User: The target is the GH11 domain of endo-1,4-beta-xylanase B from Penicillium oxalicum. Its cleft sets aromatic rings beside acids and amides, so a binder has to cover greasy surfaces while accommodating polar groups that would otherwise face water. How does a 93-residue minibinder approach that?

Target: AITSSQTGTNNGYYYSFWTNGAGSVSYSNGAAGQFSVNWANQGGGDFTCGKGWNPGKAQDISFSGTFTPNGNAYLSIYGWTTGPLVEYYILENFGSYNPGNGMTHVGTLTSDGSDYDIYKHTQVNQPSIVGTSTFDQYWSIRKNKRSSGTVTTANHFSAWASHGMNLGSHNYQILSVEGYQSSGSASMTVS

Starting binder: GIDDVDPEDYRRRFRKLPIYIRGVLKELKARGVDVPDELIEDFVGDPDDVREFLKFLKDNGLLSDSEGDAKRFLDLIAADPNAAVEAALARLR

Computed backbone of the complex, before any changes:
């Protein structure tokens, strides 16, 4: 089990585990594209983790498993680009709070058996893959939450672009679990 | 009091706080609180925005001047924005 932030390659998959160090979070790489995480990080904790690719690309990403949050958490295809610096989420499931409530709604798309709401948000002086920066986030939030399926990422990237929300050069792209001042567990497989 | 909060420290420690504060403001407005549209629209989460948010809450009876209340409220927003809305509305009775 891994309890400190790190990245690497496991069974041919890029993996990323990040934590702000508050609370308790334990990440484990499993067979092939499987990973698991257990957390209790009330009192200021935030973590993200998962497996995927670096660099990412427009590709179909399949996932399955169990996502059992108690409180605020996200299950998403999560990635970054540079030039422009963008942090993006394709949110497939979430716990107690839909983050779209606090973002600017720009449109909708239908993909992979559900409508998604599309949002934009600007992070000001926040951590990024290139250090503290100001950058946009692009979000698709699935209306019919699920813990397994296939994400046709090209549909999301195209829909974002149709609203002027363009990606740059892909950095990493993972199936991600994020837990934010909550507790829970997840066991996920990406391919 | 609101002067006891370091907004820059909160912003850096809680990466999603700006999203959550905007969500709280939108929900308060939907629940009948007179939230200025520009407070929501112009909110990006820099220290002045957080100070303006806390002042709005205080001026409208949604947050007390008691020592530590602003800090506890920001902590609550960071953990559970829906609970924060309910806590603020409970002060209005």
């Amino acid at each position: 089990a891994i309890t400190s932030s790190q990245t690497g390659t496991n069974n041919g998959y890029y993996y990323s585990f990040w934590t702000n160090g508050a609370g308790s979070v334990s990440y484990s790489n499993g067979a092939a594209g499987q990973f698991s995480v257990n957390w209790a990080n009330q009192g200021g904790g935030d973590f993200t983790c998962g497996k995927g690719w670096n660099p990412g690309k427009a590709q179909d990403i399949s996932f399955s498993g169990t996502f059992t949050p108690n409180g605020n958490a996200y299950l998403s295809i999560y990635g970054w680009t540079t030039g422009p610096l963008v942090e993006y989420y394709i949110l497939e499931n979430f716990g107690s709070y839909n983050p779209g409530n606090g973002m600017t709604h720009v449109g909708t798309l239908t993909s992979d058996g559900s409508d998604y709401d599309i949002y934009k948000h600007t992070q000001v002086n926040q951590p990024s893959i290139v250090g503290t920066s100001t950058f946009d986030q692009y979000w698709s939030i699935r209306k019919n939450k699920r813990s397994s399926g296939t994400v046709t990422t090209a549909n999301h990237f195209s829909a974002w672009a149709s609203h002027g929300m363009n990606l740059g050069s892909h950095n990493y792209q993972i199936l991600s679990v994020e837990g934010y001042q909550s507790s829970g567990s997840a066991s996920m497989t990406v391919s | 009091g609101i002067d006891d909060v370091d907004p820059e420290d909160y912003r850096r420690r809680f990466r999603k706080l700006p999203i959550y504060i905007r969500g709280v403001l939108k929900e308060l407005k939907a629940r009948g609180v007179d939230v200025p549209d520009e407070l929501i629209e112009d909110f990006v989460g820099d220290p002045d925005d957080v100070r303006e948010f806390l002042k709005f809450l205080k001026d409208n009876g949604l947050l007390s001047d008691s020592e530590g209340d602003a800090k506890r409220f920001l902590d609550l927003i960071a953990a559970d924005p829906n609970a924060a809305v309910e806590a603020a509305l409970a002060r209005l009775r």

Advisor: All structures and binding effects here come from computation, not measurement. In a binder loop, F14 rests on target G44 and Q181, R15 pairs with target D46, E87 and E178, and K16 also reaches E178. In the binder's second helix, I19 lies against target P99, G102, M103 and H121, and Y20 against target Y97 and Y180. This design is the first incumbent, the best so far, on which a step is built and against which it is judged.

User: What comes of changing the binder by F14→T/G23→S/P81→W?

Advisor: Computed binding goes down sharply, so the start remains the incumbent. T14 leaves target G44 and Q181 for Y180. S23, in helix 2, hydrogen-bonds to target N101 and G102, and W81, in helix 6, spreads over target Y97 and N101. Meanwhile, binder R15 loses its salt bridges to D46 and E178. Disturbing the loop may outweigh the new contacts, but no single change can be blamed.

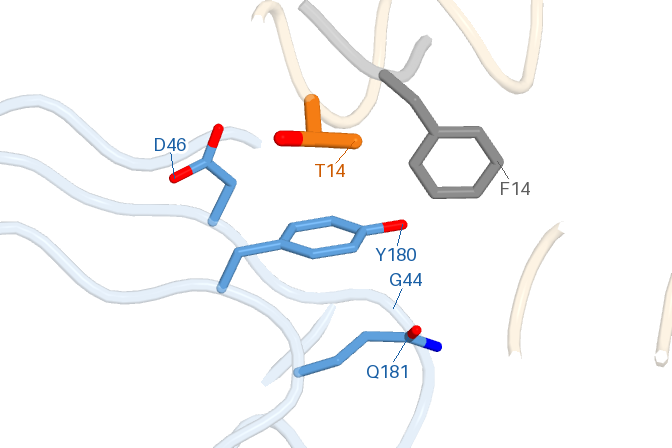
F14→T, with the old side chain gray, the new one orange, and target G44, D46, Y180 and Q181 blue. Here and below, any dashes link polar atoms that lie close in one sampled model; the discussion ignores those that don't recur across predictions.

User: What about Y20→F?

Advisor: It is predicted to bind slightly more tightly and becomes the incumbent. Removing the hydroxyl ends the hydrogen bonds to target N72 and Y74, while the ring stays on Y97 and Y180. Perhaps those bonds do not repay the cost of taking the hydroxyl out of water. The gain comes even though binder R15 loses its salt bridges in this model.

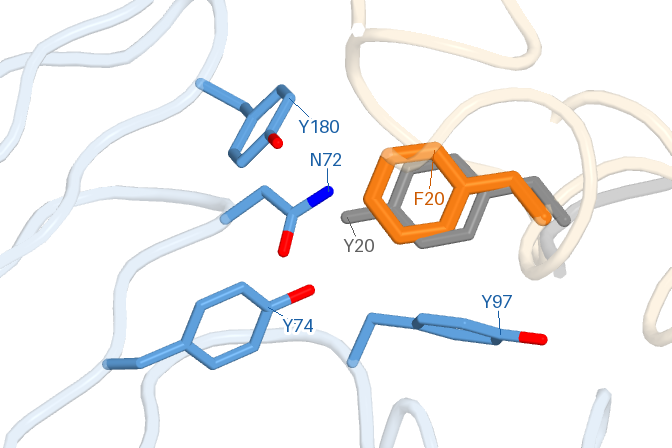
Y20→F among target N72, Y74, Y97 and Y180.

User: And K16→L/R51→K?

Advisor: This step outperforms the incumbent in silico, and both changes carry forward. Position 16 gives up its salt bridge to target E178 and its contacts with Y74 and Y89, while leucine keeps the packing against W139 and Y180. Binder R15 again pairs with target D46 and E87. An uncharged side chain may be easier to bury among these rings. Position 51, in helix 4, has no lasting target contact, though its contribution cannot be separated out.

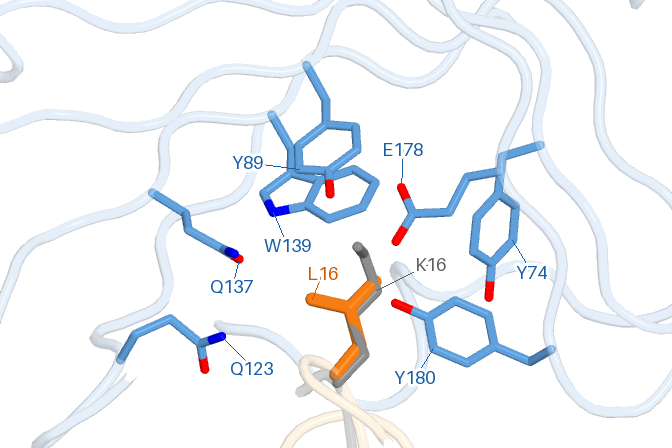
K16→L near target Y74, Y89, W139, E178 and Y180.

User: How does R11→T/I19→L/A79→T fare?

Advisor: It is expected to hurt and is dropped. In helix 1, T11 lacks arginine's hydrogen bonds to the backbone of target V124 and N125. L19, branched differently from isoleucine, loses target G102 and W139. T79, in helix 5, adds a hydrogen bond to target Q181, apparently too little to compensate.

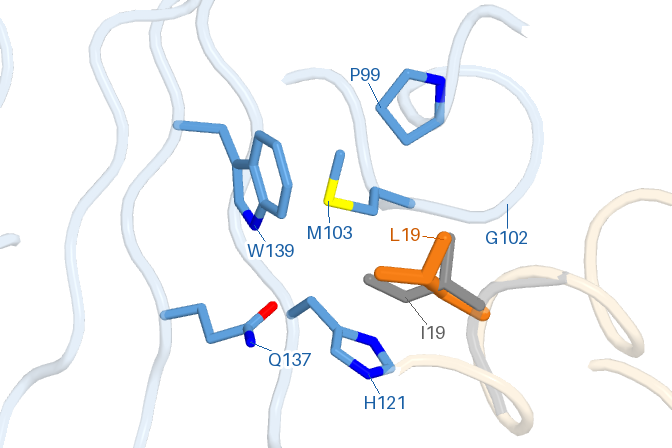
I19→L beside target P99, G102, M103, H121 and W139.

User: What does F14→H/R15→Y/A79→N do?

Advisor: The variant underperforms in silico, so the incumbent stays. H14 bonds to target D46 but leaves Y180 and Q181. Y15 replaces the salt bridges with hydrogen bonds to target Y89 and E178, and the backbone of N79 engages target N72 and S96. Lost packing or a poor fit for the bulky tyrosine could be responsible.

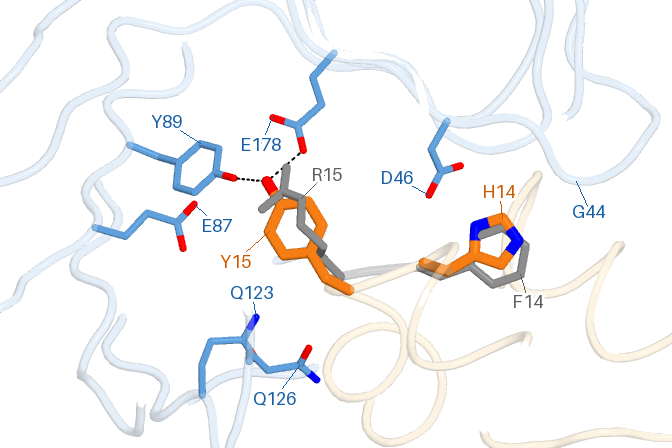
R15→Y and F14→H with target G44, D46, E87, Y89 and E178.

User: Suppose the change is L16→N.

Advisor: That is predicted to be neutral, and leucine is retained. Asparagine exchanges packing for hydrogen bonds to target Y89, Q123, Q137 and Y180. The pocket seems to accept either a hydrocarbon against its rings or an amide that satisfies its polar groups. Both are uncharged, so the earlier gain need not reflect greasiness as such.

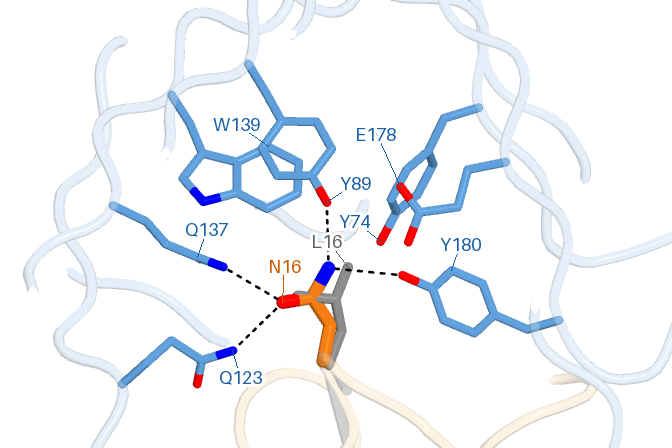
L16→N amid target Y89, Q123, Q137, W139 and Y180.

User: What follows from F14→H/F20→I/A78→H?

Advisor: Weaker binding is predicted, and none of these is kept. H14 has no persistent hold on the target, and I20 keeps target Y180 but loses Y97. H78, in helix 5, gains packing and hydrogen bonds with target Y180 and Q181. Those additions may not replace the broad surfaces of the phenyl rings.

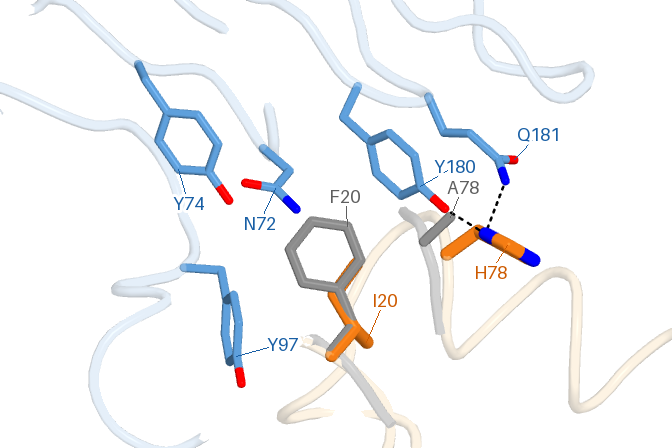
A78→H and F20→I near target N72, Y74, Y97, Y180 and Q181.

User: And F14→R/A79→F?

Advisor: Computed binding goes down, leaving the incumbent in place. R14 only grazes the target, where phenylalanine covers G44, G45, Y180 and Q181. F79 finds new packing on target N70, G71 and Q181. A flexible, charged chain plausibly suits the glycine surface less than a flat ring does, although F79 could also contribute to the loss.

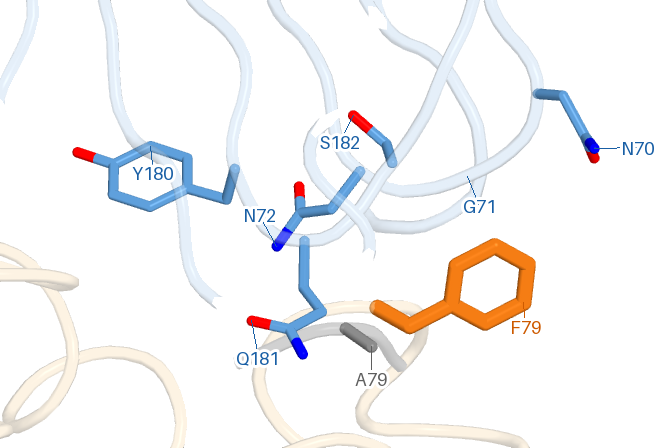
A79→F alongside target N70, G71, N72 and Q181.

User: What happens with K55→R?

Advisor: Predicted binding is essentially unchanged, and the change is not adopted at this step. Neither side chain at this helix 4 position steadily touches the target, and the positive charge is conserved.

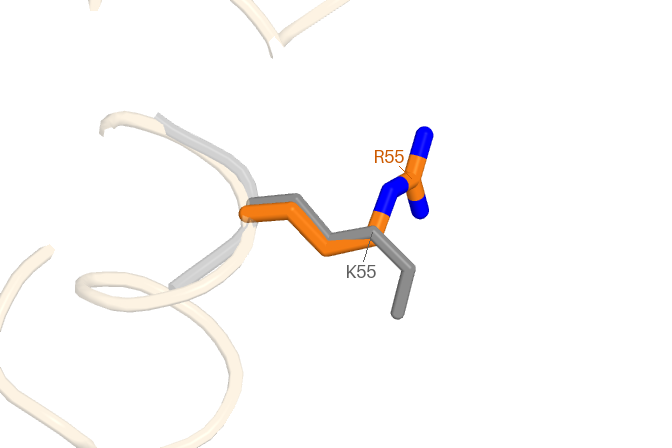
K55→R, with no target residue near enough to draw.

User: How about R15→H?

Advisor: It performs about equally in silico, so arginine stays. Histidine loses the salt bridges and the contact with target W18, but hydrogen-bonds to target E87, Y89 and Y180. Its backbone still bonds to target D46 and Q123, whereas the earlier tyrosine keeps only the Q123 link. Backbone placement and a suitable polar partner may therefore matter more than charge.

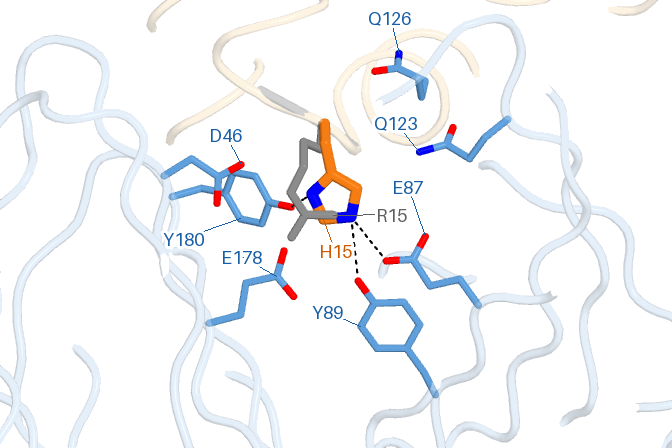
R15→H among target D46, E87, Y89, Q123, E178 and Y180.

User: What is the effect of R11→N/K26→M?

Advisor: The pair is expected neither to help nor to hurt and is set aside. N11 keeps the backbone bond to target Q126 while losing V124 and N125. M26, in helix 2, cannot make lysine's hydrogen bond to the backbone of target M103. These side-chain bonds look dispensable, which shifts suspicion in the R11→T step toward its other changes.

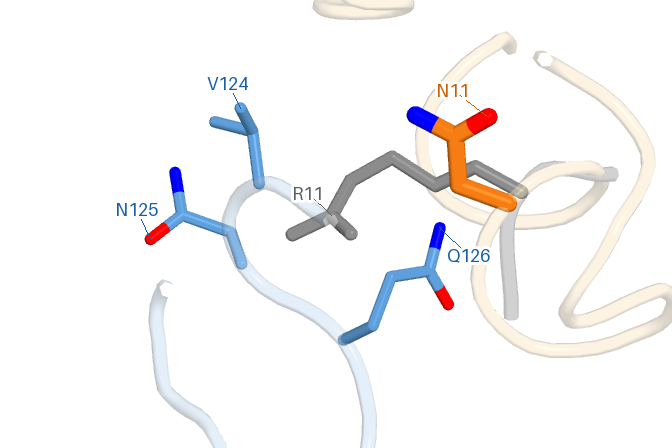
R11→N beside target V124, N125 and Q126.

User: Where does A79→G/P81→I/L92→R lead?

Advisor: It is predicted to be deleterious and is discarded. G79 remains at the fringe of the interface, I81 meets target Y97 as proline does, and R92, in helix 6, has no stable target partner. The binder's F14 and D75 lose touch with target Q181, but contacts at the changed positions do not explain the result.

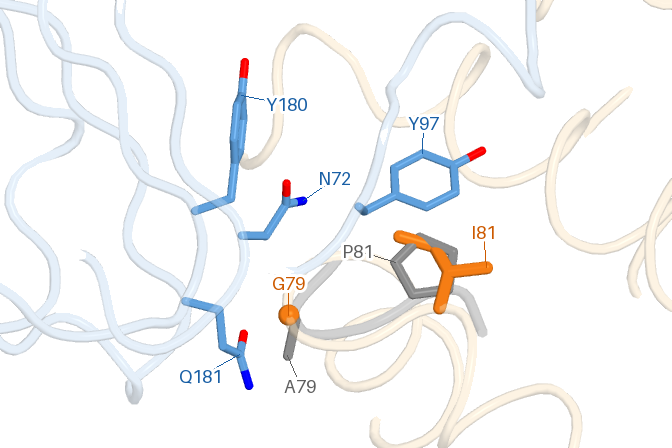
A79→G and P81→I with target N72, Y97, Y180 and Q181.

User: What about L16→I/K51→R?

Advisor: This underperforms in silico, so L16 and K51 remain. Isoleucine retains target W139 and Y180 and adds Y74, while binder F14 slips off Y180. Branching close to the backbone might strain the loop. However, position 51 also reverts, and although it makes no steady contact, its role remains unresolved.

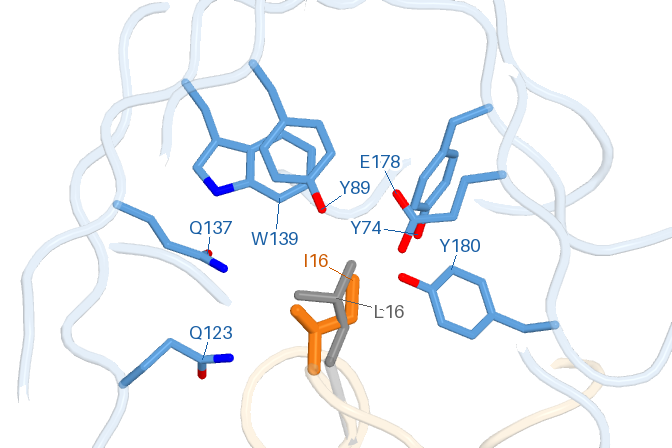
L16→I near target Y74, Y89, W139 and Y180.

User: And F20→Y?

Advisor: It is predicted to bind slightly more weakly, and phenylalanine stays. The hydrogen bonds to target N72 and Y74 return, with the ring still on Y97 and Y180. This agrees with the opposite change earlier and suggests that the hydroxyl costs a little more than its bonds provide.

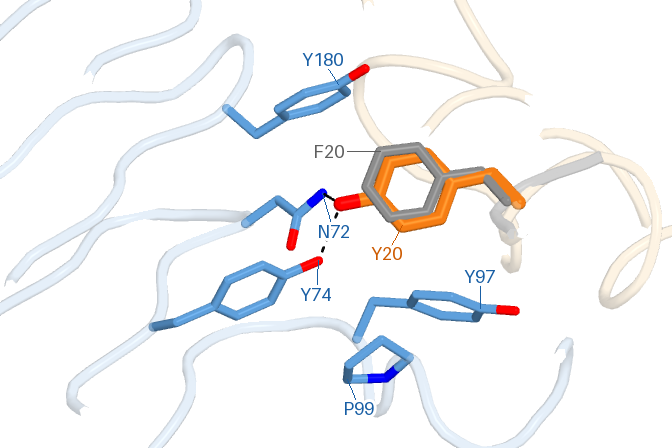
F20→Y among target N72, Y74, Y97 and Y180.

User: How does K26→Y compare?

Advisor: Computed binding holds about level, and lysine is kept. Tyrosine loses the bond to target M103 and merely brushes N101 and G102. Together with the methionine variant, this points to a tolerant edge position.

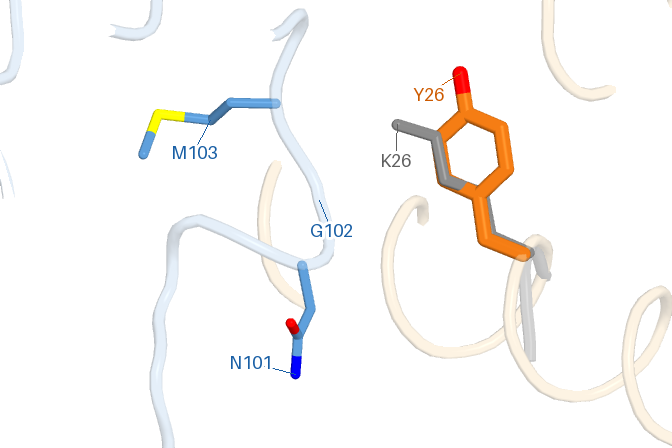
K26→Y beside target N101, G102 and M103.

User: What comes of P7→V/K55→R/G68→E?

Advisor: Computed binding goes up, making this the incumbent. The positions lie in helices 1, 4 and 5, and none steadily contacts the target before or after, so the interface offers no explanation. Replacing proline and glycine might stabilize the helices. K55→R alone is predicted to be neutral, which hints at the other changes or the combination.

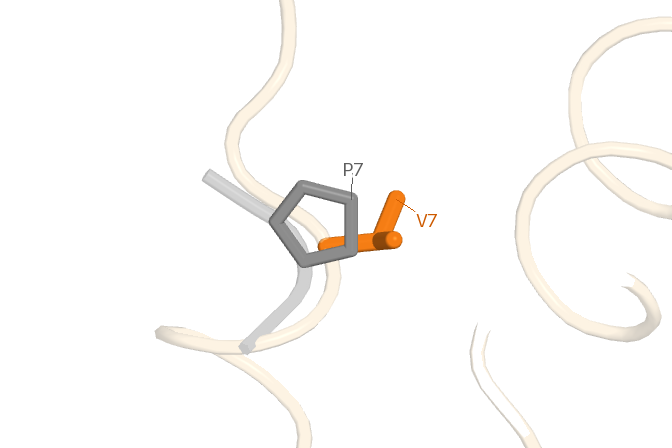
P7→V, with no target residue close enough to show.

User: Which design is best overall?

Advisor: The one carrying P7→V/K16→L/Y20→F/R51→K/K55→R/G68→E. It far outperforms the start in silico, with a confidently predicted interface.

Final binder: GIDDVDVEDYRRRFRLLPIFIRGVLKELKARGVDVPDELIEDFVGDPDDVKEFLRFLKDNGLLSDSEEDAKRFLDLIAADPNAAVEAALARLR

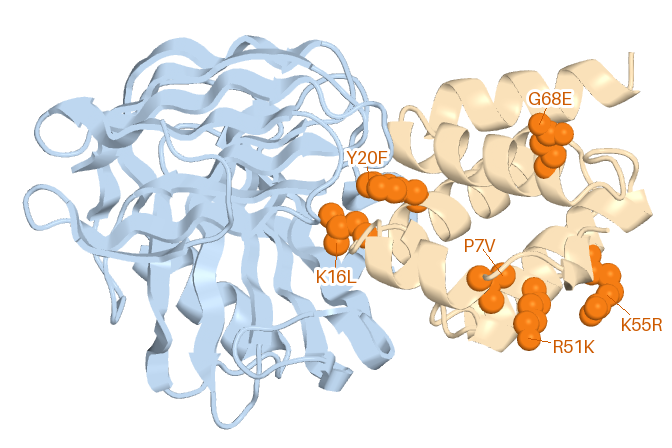
The whole final complex, with the target pale blue, the binder pale orange, and side chains that differ from the start as orange spheres.

User: So what does this target want from a binder?

Advisor: The predictions favor an interface centred on binder positions 14 to 16, 19 and 20. At 20, they slightly prefer phenylalanine to tyrosine against target Y97 and Y180. At 16, uncharged leucine and asparagine serve about equally near target Y180. At 15, arginine or histidine can engage the acidic region while the backbone bonds to target D46 and Q123. Phenylalanine at 14, over target G44 and G45, and isoleucine at 19, against target P99, M103 and W139, look worth keeping, though that evidence comes from combined changes.

Binder positions 11 and 26 appear tolerant, and changes away from the interface can raise computed binding. With the same caution about combined changes, the predictions argue against polar replacements for F14, tyrosine at 15, lysine or isoleucine at 16, and giving up the binder's aromatic packing simply to add hydrogen bonds.